Scientist: The target is an HPt domain-containing protein from Rhodocyclales: MLDQPMLWWQAVGLFVEHFADWELAWRESAGDHAQEQKKVHALRSAAANVGATALVEAAAALEDQLLKCQAGQATSVQESLRQDLRASFRQTWLSAEEALKVSKPDPEGRV

The starting nanobody, numbered sequentially along its chain, is: DVQLVESGGGLVQPGGSLRLSCAASESIFRSNGMAWYRQGPGEQRELVAVIYEDGVTLYADSVKGRFTISRDNAKNMVYLLMSNLRPEDTAVYYCNRKRPGPWGQGTQVTVSS

Predicted starting complex, target first:
């Protein structure tokens, strides 16, 4: 677990595979702050594993607001936080997909 | 229930342009993103461009500024306008969901003098 390049590469592969549909699932959690918080937390953790600092920050900001809403300390989430997270996720996922495809061969035509 | 049908490929000279089309079934088209991919000779299939249902587009660095992805929601069509083509753009081009399902036949683009 101490080989950072190998662990990172495995984490990128898992991120691309497991989070491809995350945005759709996240959108379906709208209107339920607890469910949305769970989706955002999962993304925050995965983003940390791949070193996607901007995505971690955007996810953390949204998660903090969702927790405040659940605690009665806020009445709603600022939509700009969701817009920022959406943009950051899309860019991170594209970058991860590009990195994985360039470096890792496909199953039968492995290069 | 097919499917993805790519068309519009061909042979062009460097610096030329082509417009690719993709007809998709409604179920595929309603996913949270449609994309173009390409596979060059001896290469892995790579993502080229993504268009989301809200109209946001993202591009791989290798094509940014030269390619434009678009969609026509009424016709369930996705397009790729390729400009200033280079020999390294030679590939079979495929459309799919951002999370790919079964692939279509693709359309060959060859950039050669």
């Amino acid at each position: 677990m101490l080989d950072q390049p190998m662990l990172w590469w495995q984490a990128v592969g898992l991120f691309v595979e497991h989070f491809a549909d995350w945005e759709l699932a996240w959108r379906e959690s709208a209107g339920d702050h607890a469910q949305e918080q769970k989706k955002v937390h999962a993304l925050r953790s995965a983003a940390a594993n791949v070193g996607a600092t901007a995505l971690v920050e955007a996810a953390a900001a949204l998660e903090d607001q969702l927790l405040k809403c659940q605690a009665g300390q806020a009445t709603s989430v600022q939509e700009s936080l969701r817009q920022d997270l959406r943009a950051s996720f899309r860019q991170t996922w594209l970058s991860a997909e590009e990195a994985l495809k360039v470096s890792k061969p496909d199953p039968e035509g492995r290069v | 229930d097919v499917q993805l049908v790519e068309s519009g490929g061909g042979l062009v000279q460097p610096g030329g342009s082509l417009r690719l089309s993709c007809a998709a079934s409604e179920s595929i088209f309603r996913s949270n993103g449609m994309a173009w991919y390409r596979q060059g000779p001896g290469e892995q299939r790579e993502l080229v461009a993504v268009i989301y249902e809200d109209g946001v587009t993202l591009y791989a660095d290798s094509v940014k500024g030269r390619f434009t992805i678009s969609r026509d929601n009424a016709k369930n069509m996705v397009y790729l306008l390729m400009s200033n083509l280079r020999p390294e753009d030679t590939a079979v081009y495929y459309c799919n969901r951002k999370r790919p399902g079964p692939w279509g036949q693709g359309t060959q683009v060859t950039v050669s003098s």

Colleague: All structures and binding changes here are computed from predicted interfaces, not measured.

Scientist: What does K98Y do in the binder's CDR3?

Colleague: The starting design has no reliable pose, so K98 has no known partners. The edit is expected to hurt. The mutant is also poorly placed, leaving no contacts to explain why.

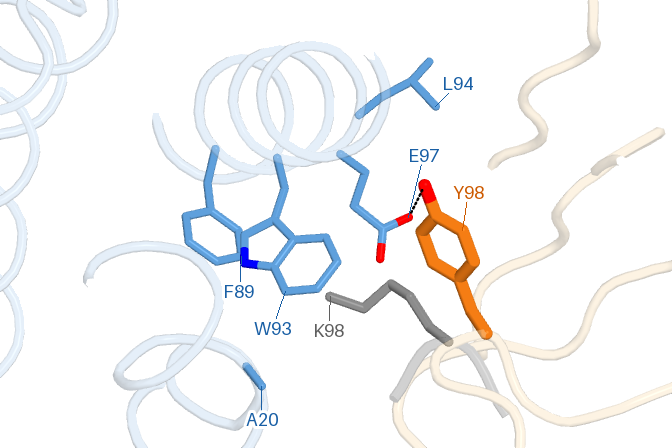
K98Y is shown with the old side chain gray, the new one orange and target residues, including F89, W93 and E97, blue. These views use one predicted model apiece and draw its polar contacts as dashes; only those that persist from model to model count as bonds in the text.

Scientist: And R99I, next door?

Colleague: The arginine's contacts are equally uncertain. This mutant is a poorer predicted binder than the start, and its pose stays unresolved.

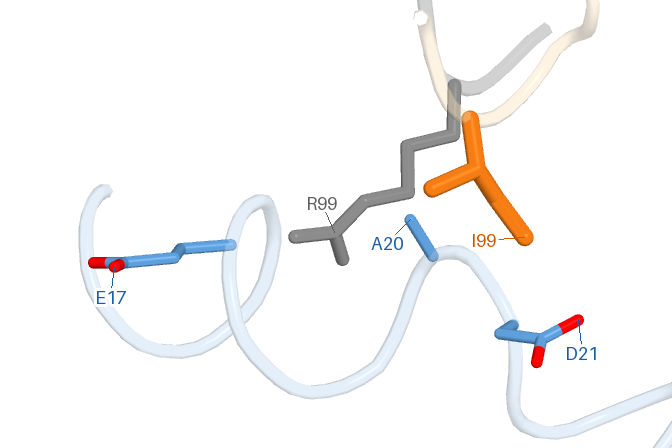
R99I is shown with target E17, A20 and D21.

Scientist: What about Y52R in CDR2?

Colleague: The tyrosine has no dependable contacts to go on. Trading its ring for a positive charge is predicted to be harmful, again without a trustworthy pose.

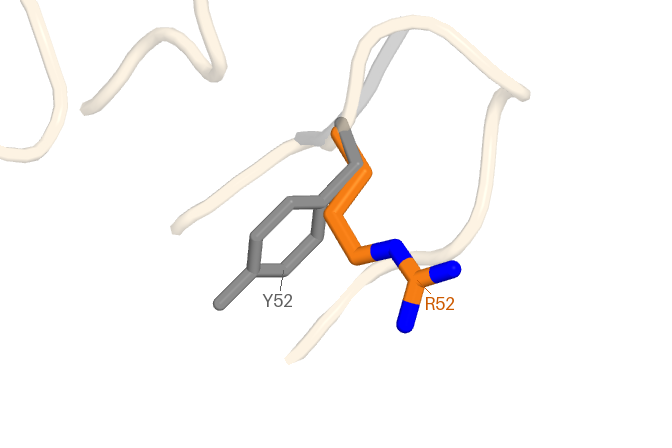
Y52R is shown with the old binder laid onto the new pose.

Scientist: How does arginine fare in CDR1, with N32R?

Colleague: What N32 touches is unclear. The edit is predicted to be deleterious, and the placement is too uncertain to suggest a cause.

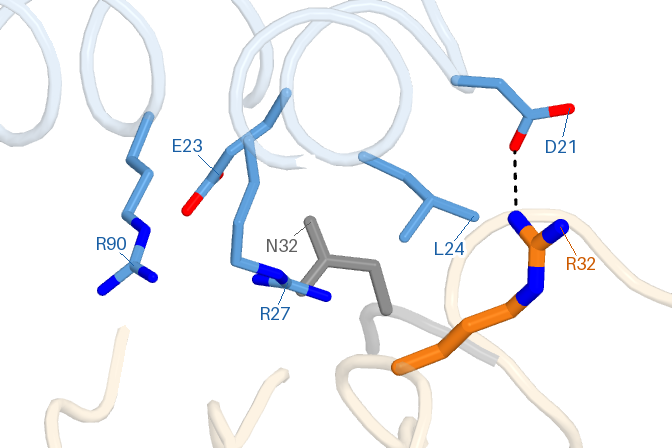
N32R is shown with target D21, E23, L24, R27 and R90.

Scientist: And a negative charge in CDR2, with L58D?

Colleague: L58 cannot be assigned a partner either. Aspartate is expected to hurt, and no convincing interface emerges.

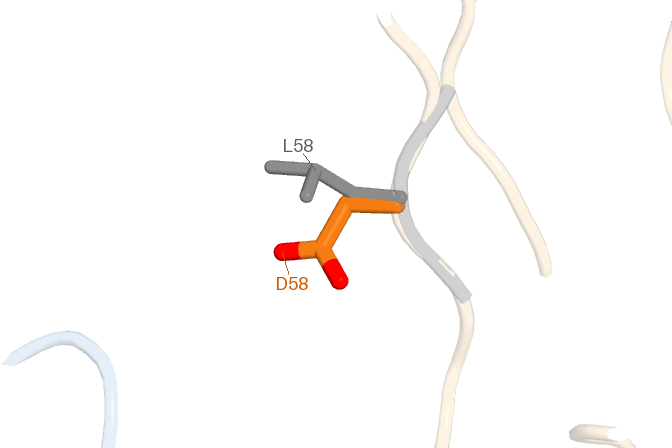
L58D is shown with the old binder laid onto the new pose.

Scientist: What happens with S31Q+R99I, spanning CDR1 and CDR3?

Colleague: Neither old residue has established contacts. The pair is predicted to be harmful and the pose remains unsettled, so the starting design is still the baseline.

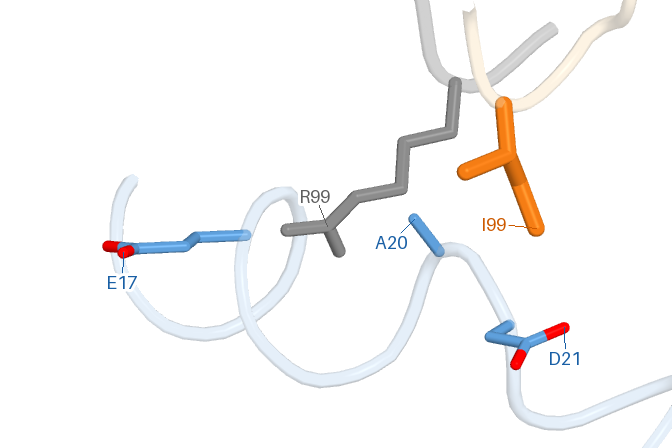
The R99I edit of this pair is shown with target E17, A20 and D21.

Scientist: What about P100N in CDR3?

Colleague: The proline's position against the target is unknown. This mutant is a far better predicted binder and becomes the baseline. It has a defined pose, although N100 makes no consistent target contact. Proline restricts the backbone, so removing it may let the loop present its other residues more favorably.

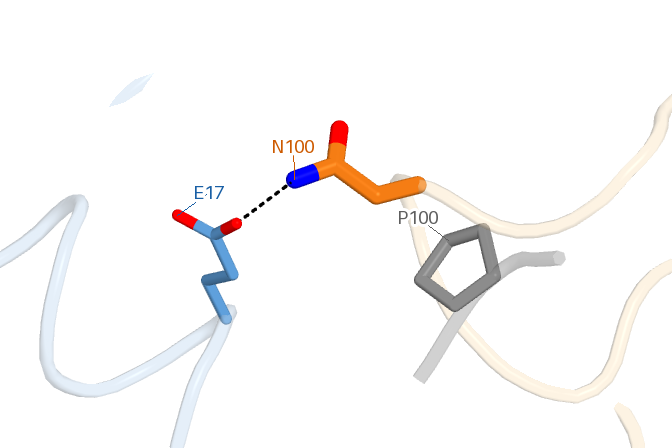
P100N is shown near target E17, with the old binder laid onto the new pose.

Scientist: With N100 in place, what does R99Y do?

Colleague: R99 now forms a salt bridge with target E97. Replacing it with tyrosine is expected to hurt. The ring lies against target V16, E17, A20, W93 and E97, and the pose moves. Binder N32 gains contact with target L24, while framework Y37 loses its hydrogen bond to target E97. The added packing probably fails to repay the lost polar bonds to that glutamate.

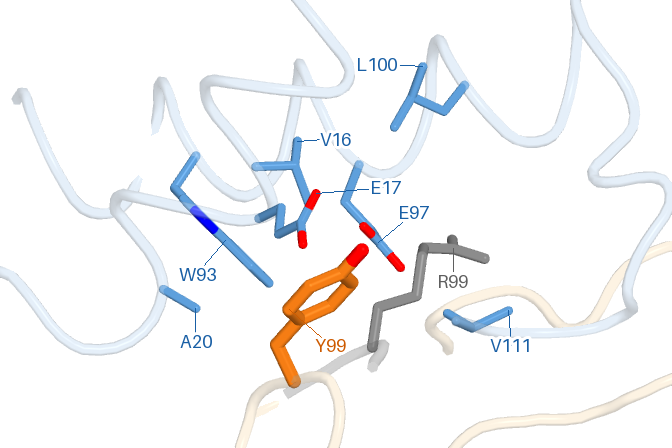
R99Y is shown with target residues including V16, E17, W93 and E97.

Scientist: And Y52F+E53W in CDR2?

Colleague: Y52 rests against target R90, and E53 forms a salt bridge with target R27. The pair is predicted to be beneficial and joins the baseline. F52 keeps the R90 contact, while W53 lies against R27 and hydrogen-bonds to target E23. Binder L47 and V50 also reach target W93, and binder R97 gains a salt bridge with target D21. Tryptophan may suit this spot by offering a flat face to arginine and an NH to glutamate, but neither edit can be credited alone.

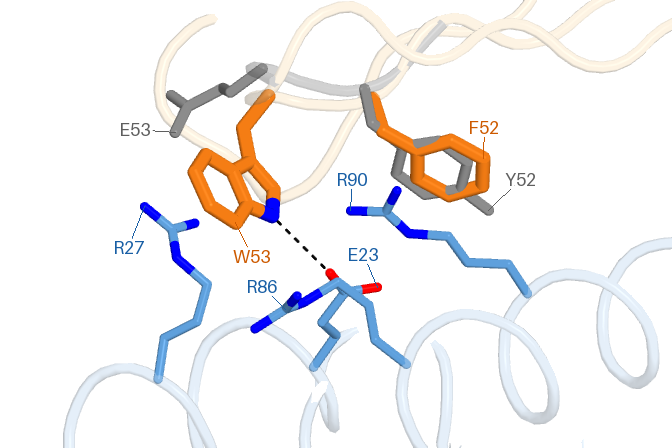
Y52F+E53W is shown with target E23, R27, R86 and R90.

Scientist: What does a larger ring do, with F52W?

Colleague: F52 sits against target R90. Enlarging it is predicted to be deleterious, even though W52 touches both R90 and target W93, and binder R99 gains contact with target V16. The contacts do not explain the loss.

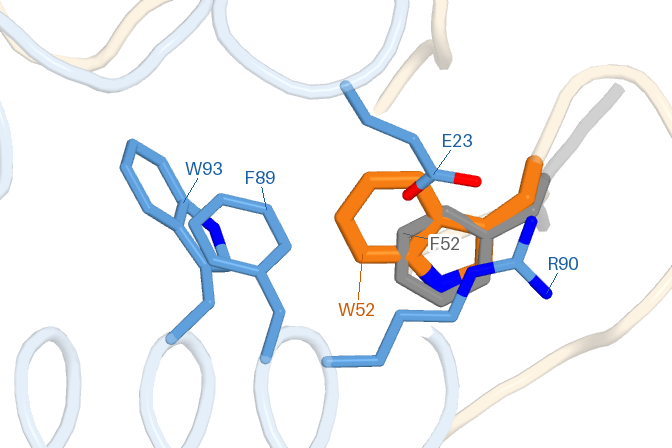
F52W is shown with target E23, F89, R90 and W93.

Scientist: Back in CDR3, what about R99L?

Colleague: R99 still pairs with target E97. Leucine is expected to hurt badly, and the binder can no longer be placed reliably. It may give up the salt bridge without supplying an adequate replacement.

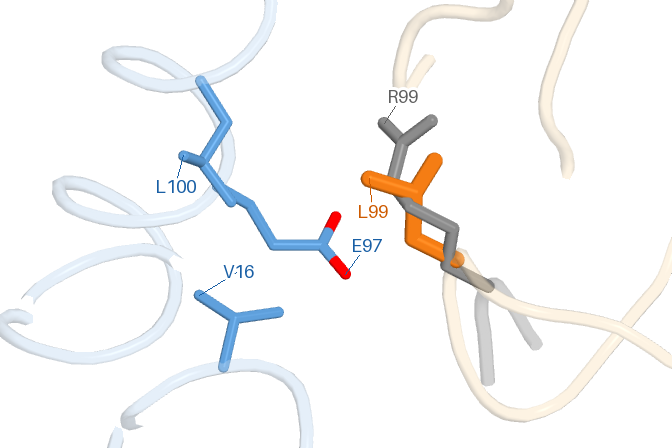
R99L is shown with target V16, E97 and L100.

Scientist: And F52I?

Colleague: That removes the ring resting on target R90. The mutant is a far poorer predicted binder, with no dependable pose. Taken with F52W, this suggests the site prefers a flat aromatic ring of modest size.

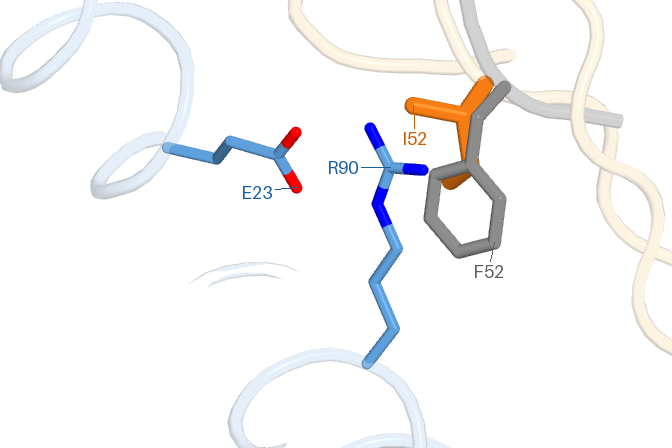
F52I is shown with target E23 and R90.

Scientist: How does R99I fare on the current baseline?

Colleague: It removes the arginine's salt bridge with target E97. Here it is predicted to be helpful, and it is carried forward. I99 hydrogen-bonds to E97 through its backbone and nestles against target E97, L100 and K101. The pose shifts, and binder N32 gains hydrogen bonds to the backbone of target F19 and A20 while losing one to target E23. Binder E46 loses its salt bridge with target K101, and binder L47 leaves target W93.

Scientist: Why would that differ from the earlier edits at 99?

Colleague: Isoleucine branches closer to the backbone than leucine or tyrosine, which may favor a loop shape that keeps a bond to target E97. Since R99I is predicted to be harmful in the starting design, its benefit seems to depend on the edits adopted since.

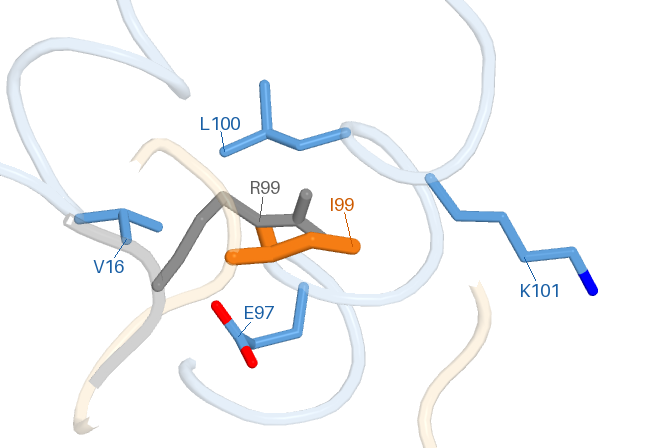
R99I is shown with target V16, E97, L100 and K101.

Scientist: What about R30K+N32Y in CDR1?

Colleague: R30 touches target L24 and forms a salt bridge with target E28. N32 hydrogen-bonds to the target backbone at F19, A20, W22 and E23, and fits against A20, D21, E23 and F89. The pair is predicted to be highly deleterious, and the pose becomes uncertain. Tyrosine may be too bulky for the asparagine's niche, though the shorter reach of lysine could also contribute.

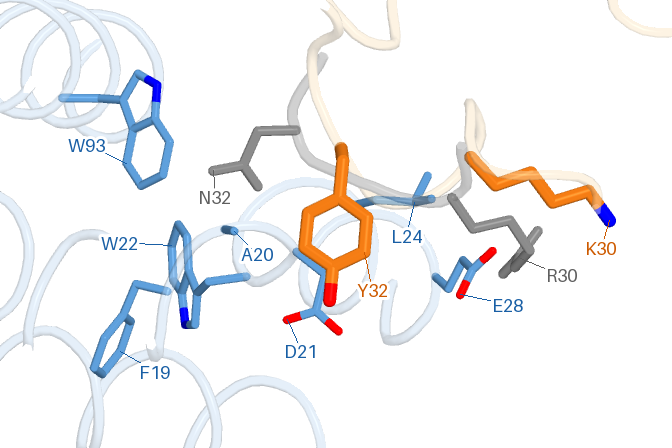
R30K+N32Y is laid onto the earlier pose, with target residues including F19, A20, L24 and E28.

Scientist: What does reversing a CDR3 charge do, with K98E?

Colleague: K98 lies along target V16, E17 and W93 and forms a salt bridge with E17. The reversal is expected to hurt greatly. No clear pose remains, plausibly because the new glutamate repels target E17.

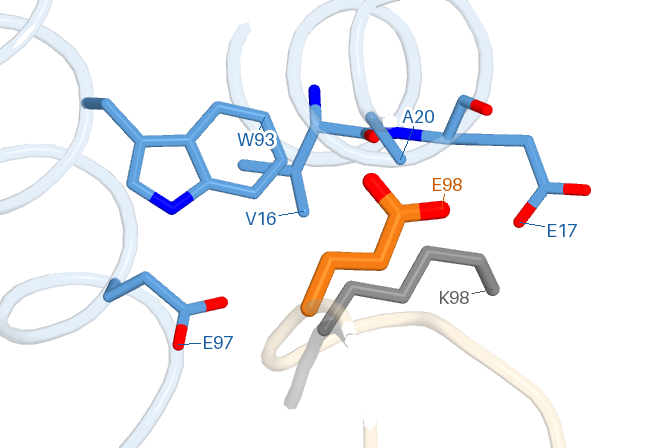
K98E is laid onto the earlier pose, with target residues including V16, E17 and W93.

Scientist: And G101R, further along that loop?

Colleague: G101 only grazes target E17. The mutant is a far poorer predicted binder. The arginine finds no lasting partner, the binder moves, and its N32 loses hydrogen bonds to target F19 and A20, along with its packing against A20. Glycine may permit a loop shape that supports contacts well beyond its own position.

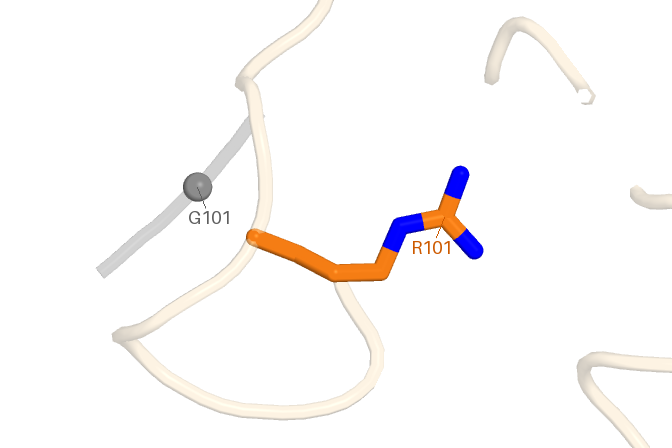
G101R is shown with the old binder laid onto the new pose.

Scientist: What happens with W53Q in CDR2?

Colleague: W53 covers target E23, L24 and R27 and hydrogen-bonds to E23. Glutamine is predicted to be very harmful. It only brushes L24 and R27, and the hydrogen bond is gone. An unfavorable approach between binder D54 and target E23, both negative, disappears too, but that apparently cannot make up for losing the broad ring.

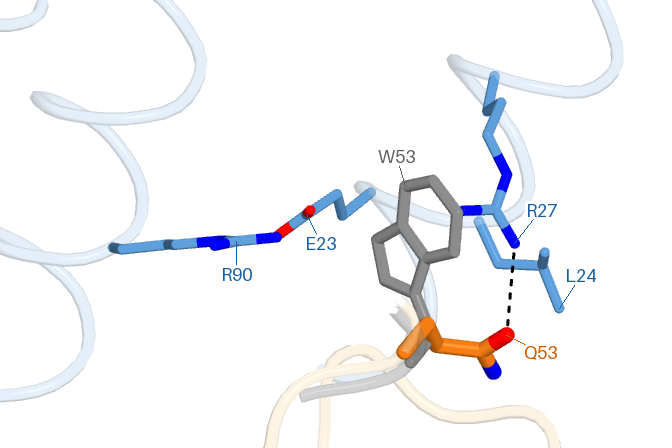
W53Q is shown with target E23, L24, R27 and R90.

Scientist: And W53Q+K98L?

Colleague: W53 holds the target patch at E23, L24 and R27, while K98 meets target V16, E17 and W93. Together the edits are expected to hurt severely, leaving no credible pose. Leucine cannot form the salt bridge to E17, but W53Q is already very costly alone, so the share due to K98L is unclear.

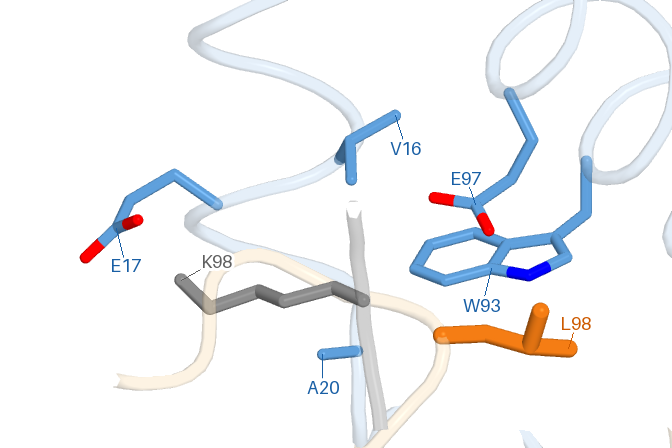
The K98L edit of this pair is laid onto the earlier pose, with target residues including V16, E17 and W93.

Scientist: Which design comes out best overall?

Colleague: The one carrying Y52F+E53W+R99I+P100N, a far better predicted binder than the start, with a confidently modelled interface: DVQLVESGGGLVQPGGSLRLSCAASESIFRSNGMAWYRQGPGEQRELVAVIFWDGVTLYADSVKGRFTISRDNAKNMVYLLMSNLRPEDTAVYYCNRKINGPWGQGTQVTVSS

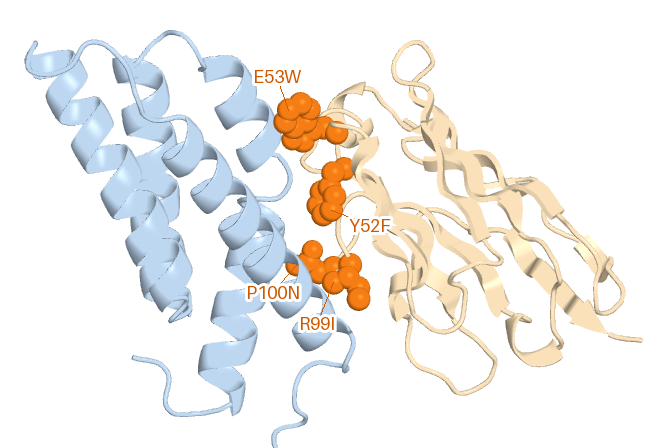
The whole final complex is shown with the target pale blue, the binder pale orange and the side chains that differ from the start as orange spheres.

Scientist: So what does this target want from a binder?

Colleague: In CDR3, the predictions favor lysine at 98 to pair with target E17, and glycine at 101. They prefer asparagine to proline at 100, where it ultimately hydrogen-bonds to the backbone of target G13. With the other adopted edits present, they favor isoleucine at 99 against target E97, L100 and K101.

In CDR2, they favor a modest aromatic ring at 52 against target R90, and tryptophan at 53 across target E23, L24 and R27. In CDR1, they favor keeping R30 for target E28 and the small, polar N32 for the backbone around target A20. Supporting contacts join binder Y37 to target E97, binder D54 to target R90, and binder L58 to target L94.

They disfavor a negative charge at 98, leucine or tyrosine at 99, arginine at 101, isoleucine or tryptophan at 52, glutamine at 53, and probably bulk at 32. A larger side chain that touches more of the target does not necessarily make a better predicted binder.